Researcher: What surface does this nanobody cover on its target, the bacterial protein VacJ?

The target sequence is MHEFEKFGFVNRTALAIKPKKPFHDWLQSIEADDYGDYLKDSDVYLLPDYDDIKQMEAWLKKNFDLIFSEQLNQWYVDDSLWPQKRTFKMFNEWFDYWLCTMVSDTQQSQLSK

The starting nanobody is QVQLVESGGGLVQAEGSLRLSCLVSGDIPELLIVGWYRQAPGKQREFVARILRNGRLLYADSVRGRFTISKDNSKKTLYLQMGSLQPEDTAVYYCRLNLPKIYWGQGTQVTVSS

Predicted complex (target, then binder):
Amino acid sequence: MHEFEKFGFVNRTALAIKPKKPFHDWLQSIEADDYGDYLKDSDVYLLPDYDDIKQMEAWLKKNFDLIFSEQLNQWYVDDSLWPQKRTFKMFNEWFDYWLCTMVSDTQQSQLSK
Amino acid sequence: QVQLVESGGGLVQAEGSLRLSCLVSGDIPELLIVGWYRQAPGKQREFVARILRNGRLLYADSVRGRFTISKDNSKKTLYLQMGSLQPEDTAVYYCRLNLPKIYWGQGTQVTVSS
């Protein structure tokens, strides 16, 4: 038995996402502040355990606003401050993202919520 | 009514440390989105540190590595640990709570002498 099987696979696919300038401009329109480390970080969302990228793309096109609104909610609970007409085109302009079909866990302990 | 009361300010020499506290009173479920801001005389109020709803910590570039924001939901208290203080950190420091509505404290003075 090779040692290559030390990593466990998670029964999920993943979306990694990073805000782009339009998101930062929206924050500036509410409060013109220095959010210095904001654009340096990314979030990962675990998606259903899809077999291929096309299924993940379809999920995202259908469900992008769950992600978009969760990102906005991190900053302002008052949704009257959010951009109101949120489209998939806008999502693609406001975020860089990539879809990952494989998620490996480098740790031995069980994931928790 | 929701009220925010800052404490822990004062006079300190350069390179010193202070810990600010912000006690939130009133009927709120939890500290959701919280932050510290400051206003030096003759300047606009500026962002210092914030905890986003998902727990992510943000700092202004001018304080990164010197200041640490934290919260204690059980005590409904927000903290700002300030280290390596410099005269340019002199300001009135305000805590802020962002539920749907935004609440501000009355401020606490921090004065850093050279």
């Amino acid at each position: 038995m090779h040692e290559f099987e030390k990593f466990g696979f998670v029964n999920r696919t993943a979306l990694a996402i990073k805000p782009k300038k339009p998101f930062h401009d929206w924050l500036q329109s509410i409060e013109a502040d220095d959010y210095g480390d904001y654009l340096k970080d990314s979030d990962v969302y675990l998606l259903p355990d899809y077999d291929d990228i096309k299924q993940m793309e379809a999920w995202l096109k259908k469900n992008f606003d769950l992600i978009f609104s969760e990102q906005l909610n991190q900053w302002y609970v008052d949704d009257s401050l959010w951009p109101q007409k949120r489209t998939f085109k806008m999502f693609n302009e406001w975020f860089d993202y990539w879809l990952c079909t494989m998620v490996s866990d480098t740790q031995q302990s069980q994931l928790s919520k | 009514q929701v009220q925010l009361v800052e404490s822990g300010g004062g006079l300190v020499q350069a390179e010193g440390s202070l810990r600010l506290s912000c006690l939130v009173s009133g009927d709120i479920p939890e500290l959701l989105i919280v932050g510290w801001y400051r206003q030096a005389p003759g300047k606009q109020r500026e962002f210092v540190a914030r905890i986003l709803r998902n727990g992510r910590l943000l700092y202004a570039d001018s304080v990164r590595g010197r200041f640490t924001i934290s919260k204690d939901n059980s005590k409904k208290t927000l903290y700002l640990q300030m280290g390596s203080l410099q005269p340019e950190d002199t300001a009135v420091y305000y805590c802020r709570l962002n539920l749907p509505k935004i609440y501000w404290g009355q401020g606490t003075q921090v004065t850093v002498s050279s």

Modeller: It covers an acidic stretch, mostly loop, and a neighbouring helix with the loop that follows it. The target's Glu31, Asp41 and Asp43 lie in the acidic part, and its Asn73, Gln74, Trp75, Tyr76 and Val77 form a patch mixing polar and hydrophobic groups. Numbering is sequential along each chain, with no antibody scheme. All structures and binding changes here are computed, and none is confirmed by measurement.

Researcher: The binder's Arg56, in CDR2, forms salt bridges with the target's Asp41 and Asp43 and hydrogen-bonds to the Ser42 backbone. Say whether Arg56Gln raises binding.

Modeller: It doesn't; predicted binding falls sharply, and the variant cannot be placed reliably on the target. Glutamine can donate hydrogen bonds but is neutral, so these aspartates probably need a positive partner. The starting design remains the baseline, the best so far.

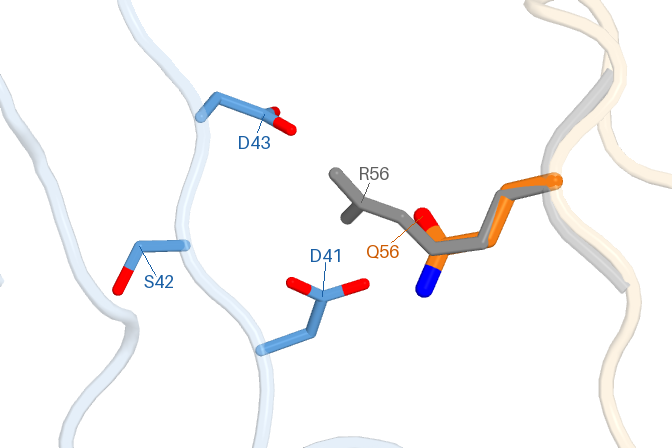
Arg56Gln laid onto the earlier pose, with the old side chain gray, the new one orange, and the target's Asp41, Ser42 and Asp43 blue. Each close-up shows one of several predicted models, with close polar atoms joined by dashes; the description keeps to bonds found in a majority of the models.

Researcher: Also in CDR2, Arg50 pairs with the target's Glu31, rests on Trp75 and hydrogen-bonds to its backbone, while Tyr59 grazes the target's Asp37. Imagine a version differing only by Arg50Ala+Tyr59Ser. How would its affinity compare?

Modeller: It is predicted to be lower, so the baseline stays. Neither small residue keeps a steady contact. Losing the arginine, which links both parts of the site, is the likelier cause, though the mutations are not separated.

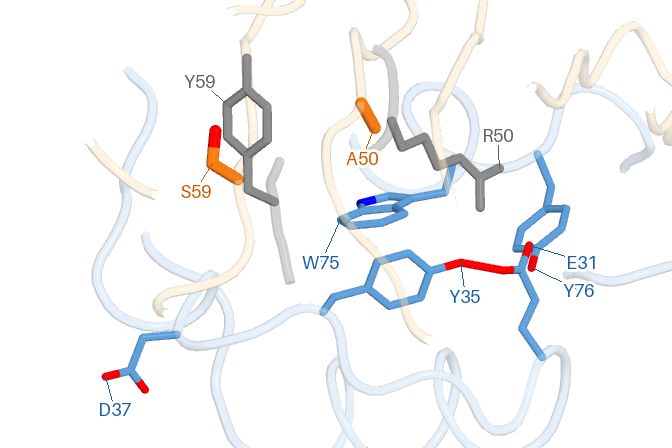
Arg50Ala+Tyr59Ser with the target's Glu31, Asp37 and Trp75.

Researcher: Leu58 in CDR2 lies against the target's Trp75, and Asn98 in CDR3 hydrogen-bonds to that residue's backbone. Compared with the baseline, does Leu58Ile+Asn98Gln have improved binding?

Modeller: Yes, predicted binding improves, and this becomes the baseline. Ile58 still lies against Trp75. Gln98 keeps the hydrogen bond, adds one to the target's Val77 backbone and packs against Tyr76, while the binder's Ile33 gains contact with Tyr76 and Val77. Glutamine's extra reach plausibly helps, but Ile58 may share the credit.

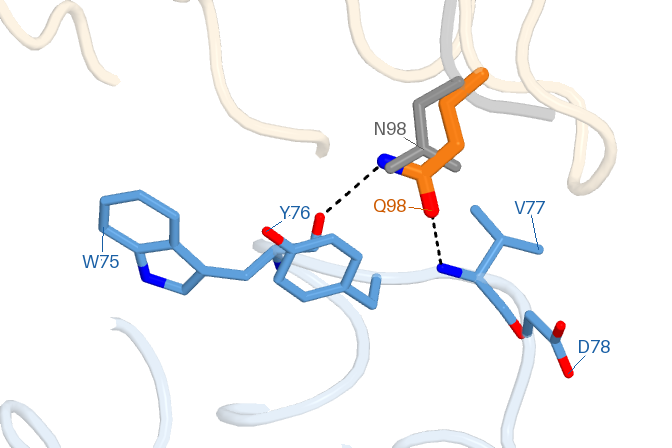
Asn98Gln with the target's Trp75, Tyr76 and Val77.

Researcher: Arg96 in CDR3 makes a salt bridge with the target's Glu31. Does Arg96Phe raise binding?

Modeller: It doesn't; it lowers predicted binding and is dropped. Phe96 finds no steady contact, and the binder's Arg50 loses a hydrogen bond to the target's Tyr35. An aromatic ring seems a poor substitute for arginine beside a carboxylate.

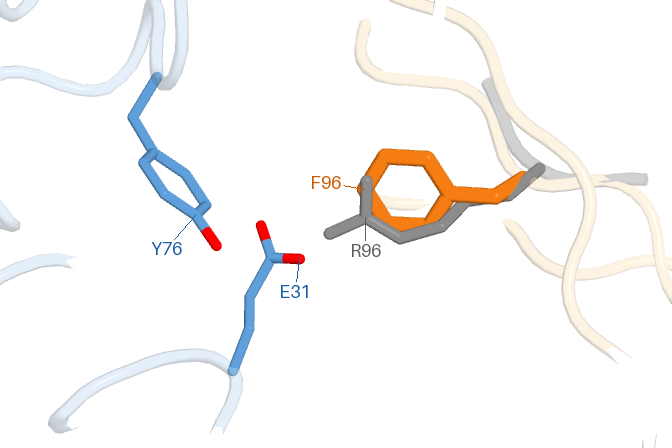
Arg96Phe with the target's Glu31 and Tyr76.

Researcher: Asn54 in CDR2 touches and hydrogen-bonds to the target's Gln74, while Leu99 in CDR3 has no steady partner. How would affinity compare with Asn54Met+Leu99Asp?

Modeller: It is predicted to be higher, and both mutations are carried forward. Met54 packs against Gln74 without the side-chain hydrogen bond, and Asp99 has no steady partner either. The contacts don't explain the gain or show which mutation supplies it.

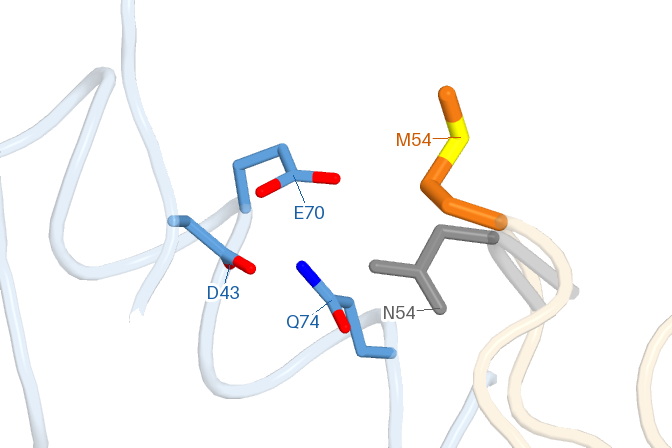
Asn54Met with the target's Asp43, Glu70 and Gln74.

Researcher: Leu32 in CDR1 packs against the target's Val77, and the binder's Tyr59 now brushes the target's Tyr35 and Gly36. Is binding improved in the Leu32Met+Tyr59Lys variant?

Modeller: No, it declines steeply in the prediction, and the baseline holds. Met32 only skims Val77, and Lys59 only skims Tyr35. Flexible methionine may fit the valine less snugly than branched leucine, but such small contact changes hardly account for so large a loss.

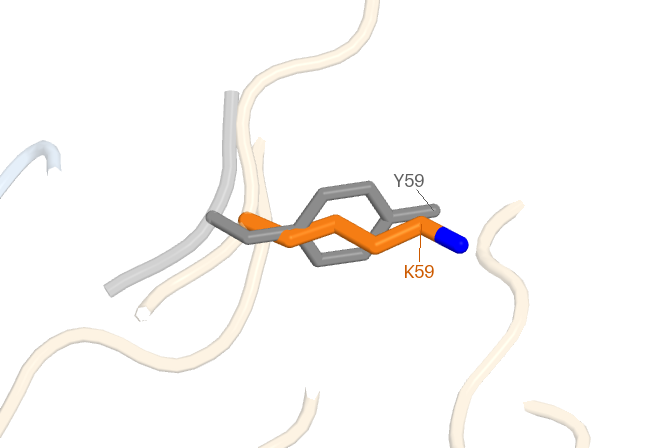
Tyr59Lys, with no target residue close enough to be drawn.

Researcher: Leu52 in CDR2 sits against the target's Gln74 and Trp75, and the binder's Arg56 still pairs with Asp41 and Asp43. Say whether Leu52Asn+Arg56Ser raises binding.

Modeller: It doesn't; predicted binding is far weaker, with no dependable placement on the target, so neither is kept. The pair removes a hydrophobic contact and a positive charge together. The earlier glutamine result suggests that losing the charge could suffice, leaving the cost of Asn52 unclear.

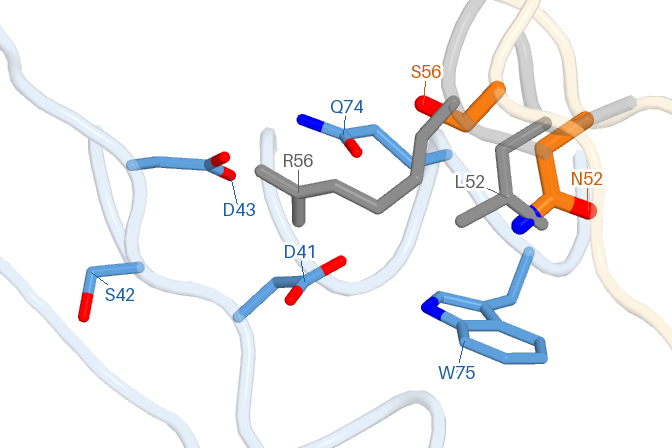
Leu52Asn+Arg56Ser with the target's Asp41, Asp43, Gln74 and Trp75.

Researcher: Leu32 and the CDR3 residue Pro100 both touch the target's Val77. Imagine the baseline with Leu32Trp+Pro100Trp. How would its affinity compare?

Modeller: Its modelled affinity is lower, so it is set aside. Both tryptophans reach Val77, and Trp100 also meets the target's Asp78. The added contact brings no benefit, perhaps because such bulky rings are awkward to fit around a small valine.

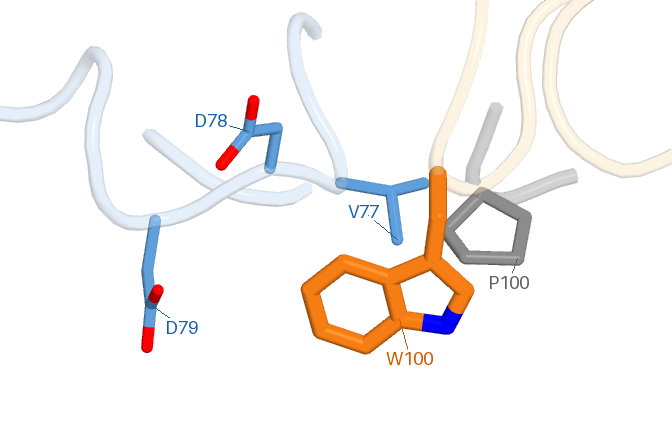
Pro100Trp with the target's Val77, Asp78 and Asp79.

Researcher: Ile33 in CDR1 packs against the target's Trp75, Tyr76 and Val77, and the binder's Arg96 pairs with Glu31. Does Ile33Val+Arg96Leu improve on the baseline?

Modeller: No, predicted binding declines greatly, and the baseline stays. Val33 makes only glancing contact, Leu96 has no steady partner, and the binder's Leu32 slips off Val77. As with phenylalanine at 96, the lost salt bridge is a likely cost, though this pair cannot show what the valine contributes.

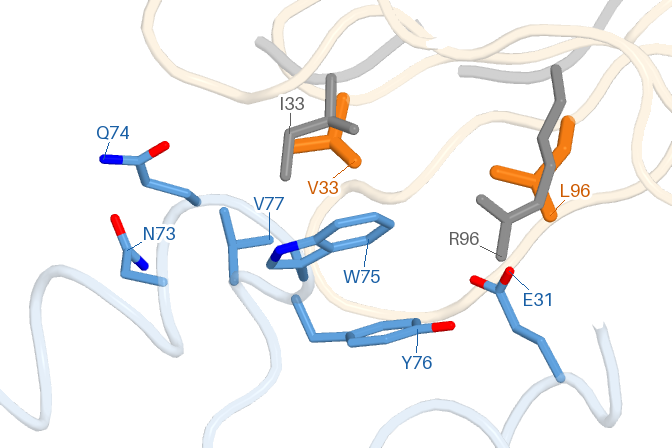
Ile33Val+Arg96Leu with the target's Glu31, Trp75, Tyr76 and Val77.

Researcher: Arg53 in CDR2 hydrogen-bonds to the target's Asn73, packs against Asn73 and Gln74, and shares a backbone-to-backbone hydrogen bond with Gln74. Does Arg53Leu raise binding?

Modeller: It does in the prediction, giving a new baseline. Leu53 gives up the hydrogen bond to Asn73, but keeps the packing and the backbone bond and also reaches the target's Val77. This arginine had no salt bridge to lose, so covering a nonpolar surface probably pays more here.

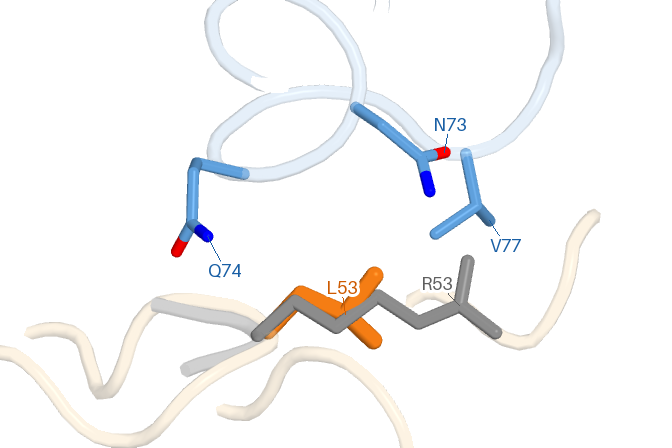
Arg53Leu with the target's Asn73, Gln74 and Val77.

Researcher: The binder's Pro100 now only brushes the target's Val77 and Asp78. How would a version differing only by Pro100Lys compare?

Modeller: Its predicted affinity is roughly unchanged, and proline stays. Lys100 brushes the same residues and the target's Asp79 without forming a salt bridge. A charge that is merely near acidic groups seems to add little.

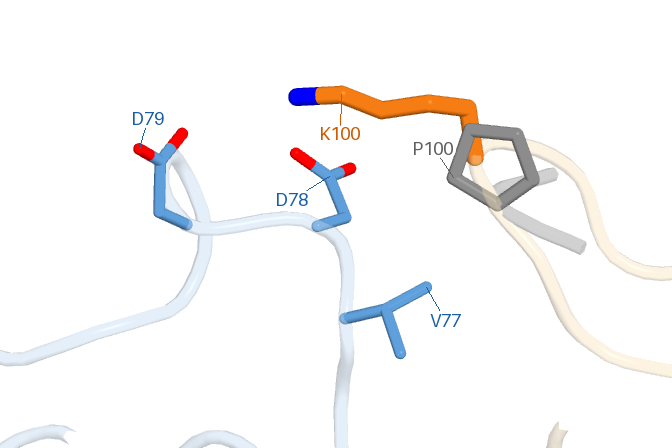
Pro100Lys with the target's Val77, Asp78 and Asp79.

Researcher: The binder's Leu53 covers the target's Asn73, Gln74 and Val77, and its Gln98 hydrogen-bonds to the backbone of Trp75 and Val77. Has binding improved with Leu53Arg+Gln98Asp?

Modeller: No, computed binding declines, and neither is kept. Arg53 regains its bond to Asn73 but leaves Val77, undoing the earlier gain. Asp98 makes only faint contact and loses the backbone bonds. It is shorter, negative and unable to donate a side-chain hydrogen bond, so it may add to the loss.

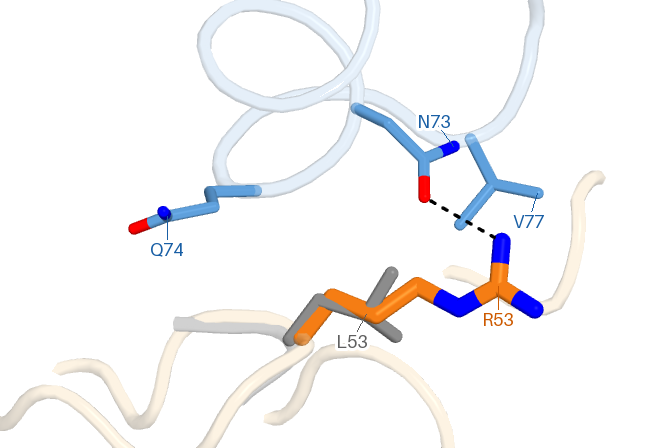
Leu53Arg with the target's Asn73, Gln74 and Val77.

Researcher: Take the binder's Leu52 again, against the target's Gln74 and Trp75. Say whether Leu52Phe raises binding.

Modeller: It doesn't; it lowers predicted binding heavily, so leucine stays. Phe52 touches the same residues, but other contacts give way: the binder's Leu53 loses its backbone bond to Gln74, Arg56 its salt bridge to Asp41, and the framework's Phe47 its backbone bond to the target's Asp33. The larger ring probably pushes the binder out of its close fit.

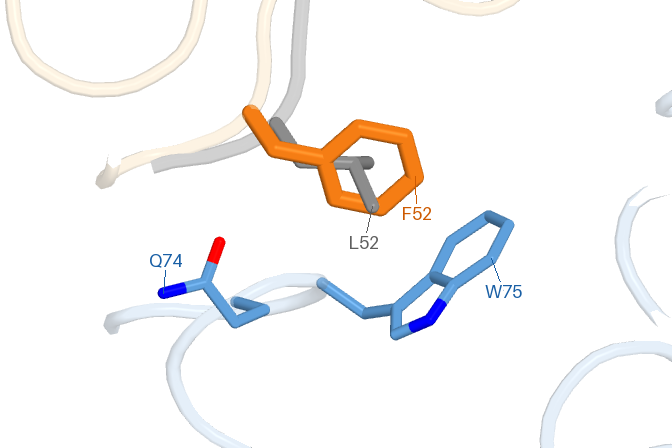
Leu52Phe with the target's Gln74 and Trp75.

Researcher: With the binder's Leu53 on the target's Asn73, Gln74 and Val77, and its Arg96 paired with Glu31, imagine Leu53His+Arg96Lys. How would affinity compare?

Modeller: It is predicted to be much lower, and the baseline holds. Yet His53 keeps the packing and hydrogen-bonds to Asn73, and Lys96 keeps the salt bridge. Elsewhere, the binder's Met54 leaves Gln74 and its Arg56 loses the bond to Ser42, hinting at a shifted CDR2. Either mutation could be responsible, so a positive charge at 96 cannot be assumed to be enough.

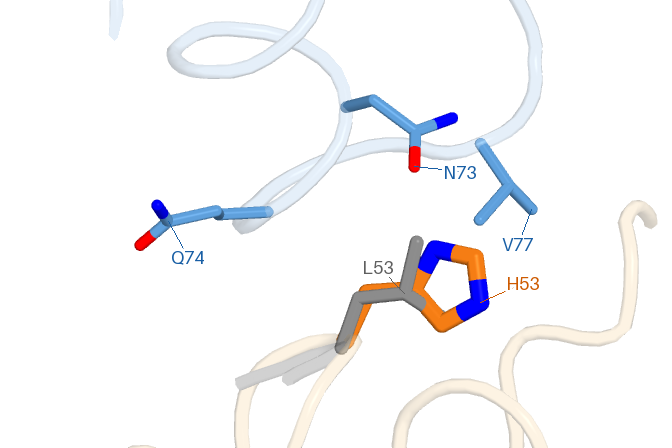
Leu53His with the target's Asn73, Gln74 and Val77.

Researcher: The binder's Ile33 now rests on the target's Trp75 and Val77. Does Ile33Val alone improve binding?

Modeller: No, predicted binding is on a par, and isoleucine is retained. Val33 touches the patch only lightly, so close packing here seems dispensable. That points to Arg96Leu as the main cost in the earlier pair, although the baseline has since changed.

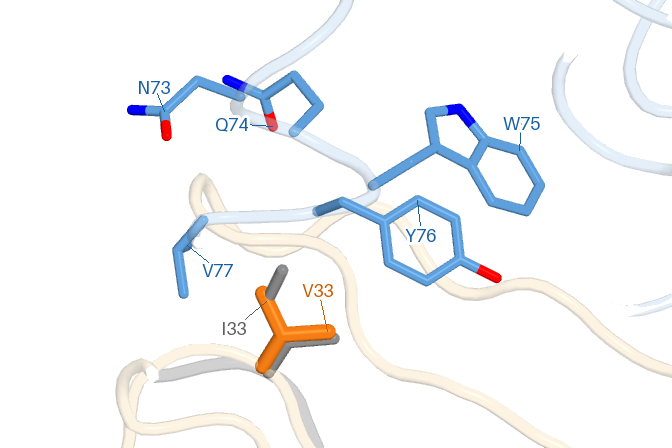
Ile33Val with the target's Gln74, Trp75 and Val77.

Researcher: The binder's Arg56 engages the target's Asp41, Ser42 and Asp43, while its Tyr59 grazes Tyr35 and Gly36. Does Arg56Lys+Tyr59Trp raise binding?

Modeller: It doesn't; predicted binding is flat, and the baseline stays. Lys56 keeps a salt bridge to Asp43, and Trp59 is as marginal as the tyrosine. Keeping both the charge and an aromatic ring may be why little changes.

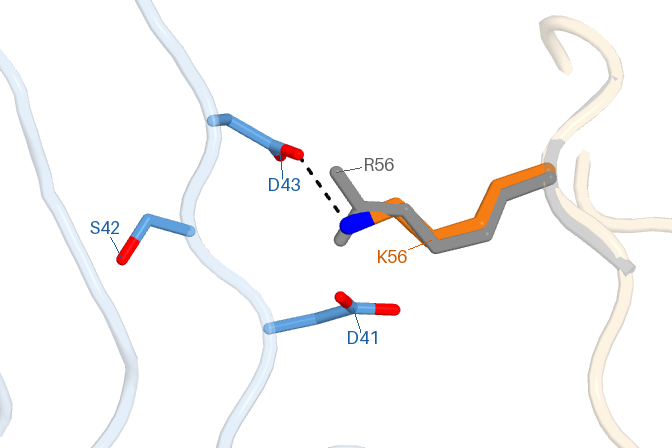
Arg56Lys with the target's Asp41, Ser42 and Asp43.

Researcher: The binder's Leu52 and Leu53 together cover the target's Asn73, Gln74, Trp75 and Val77. How would affinity compare with Leu52Asn+Leu53Ser?

Modeller: It is expected to be far lower, so both leucines stay. Asn52 hydrogen-bonds to Gln74 and Ser53 to the Asn73 backbone, but their packing on Trp75 and Val77 is gone, as is the backbone bond from position 53 to Gln74. The new polar contacts apparently cannot repay those losses.

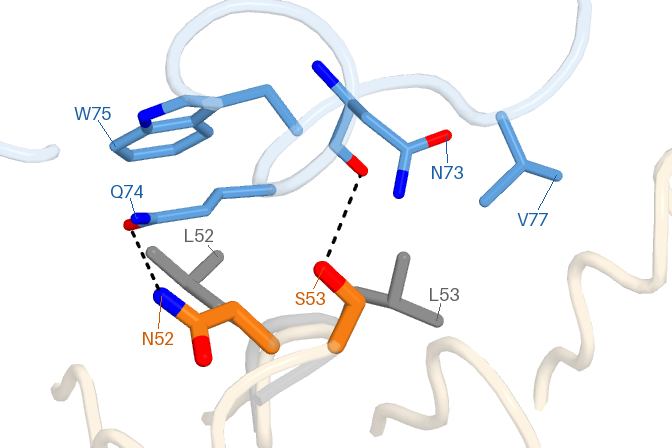
Leu52Asn+Leu53Ser with the target's Asn73, Gln74, Trp75 and Val77.

Researcher: Return to the binder's Arg56, with its salt bridges to the target's Asp41 and Asp43 and its bond to the Ser42 backbone. Is binding improved by Arg56Lys alone?

Modeller: No, it is predicted to be about the same, and arginine stays. Lys56 pairs with Asp41 and Asp43 but lacks the Ser42 bond. Set beside the glutamine and serine variants, this suggests that positive charge is what matters most here.

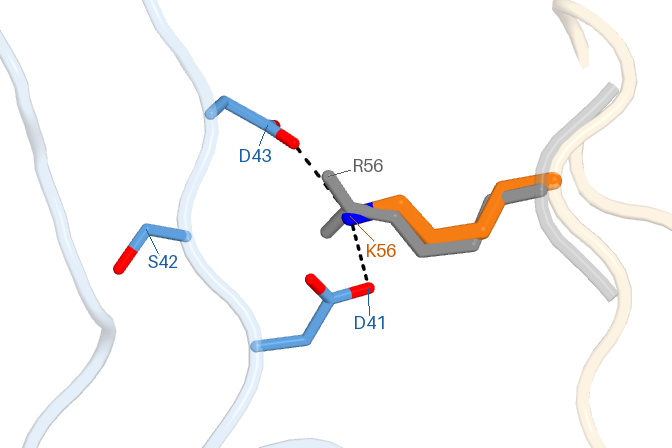
Arg56Lys with the target's Asp41, Ser42 and Asp43.

Researcher: Which design is best overall?

Modeller: The one carrying Arg53Leu+Asn54Met+Leu58Ile+Asn98Gln+Leu99Asp. It is predicted to bind far better than the start, with a confidently modelled interface.

Its sequence is QVQLVESGGGLVQAEGSLRLSCLVSGDIPELLIVGWYRQAPGKQREFVARILLMGRLIYADSVRGRFTISKDNSKKTLYLQMGSLQPEDTAVYYCRLQDPKIYWGQGTQVTVSS

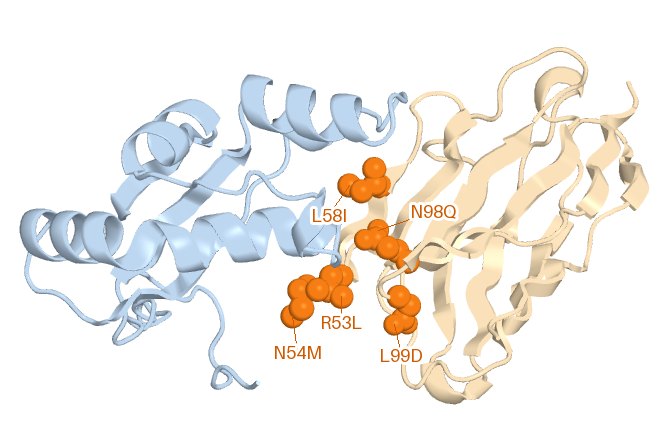
The final complex, with the target pale blue, the binder pale orange and the side chains that differ from the start as orange spheres.

Researcher: What does this target want from a binder?

Modeller: The predictions favor positive side chains that pair directly with its acids: arginine or lysine at binder position 56 for the target's Asp41 and Asp43, and arginine at 96, and probably 50, for its Glu31. Over the target's patch from Asn73 to Val77, they favor leucine at binder positions 52 and 53, with the backbone bond to Gln74 intact. Gln98, reaching the backbone of Trp75 and Val77, looks useful, as does Leu32 against Val77, though neither is varied alone. Met54, Ile58 and Asp99 likewise arrive only in pairs. The binder tolerates valine at 33 and lysine at 100.

The predictions argue against neutral residues at binder positions 56 and 96, an aromatic ring at 52, tryptophans at 32 and 100 together, and trading the leucine packing at 52 and 53 for polar contacts.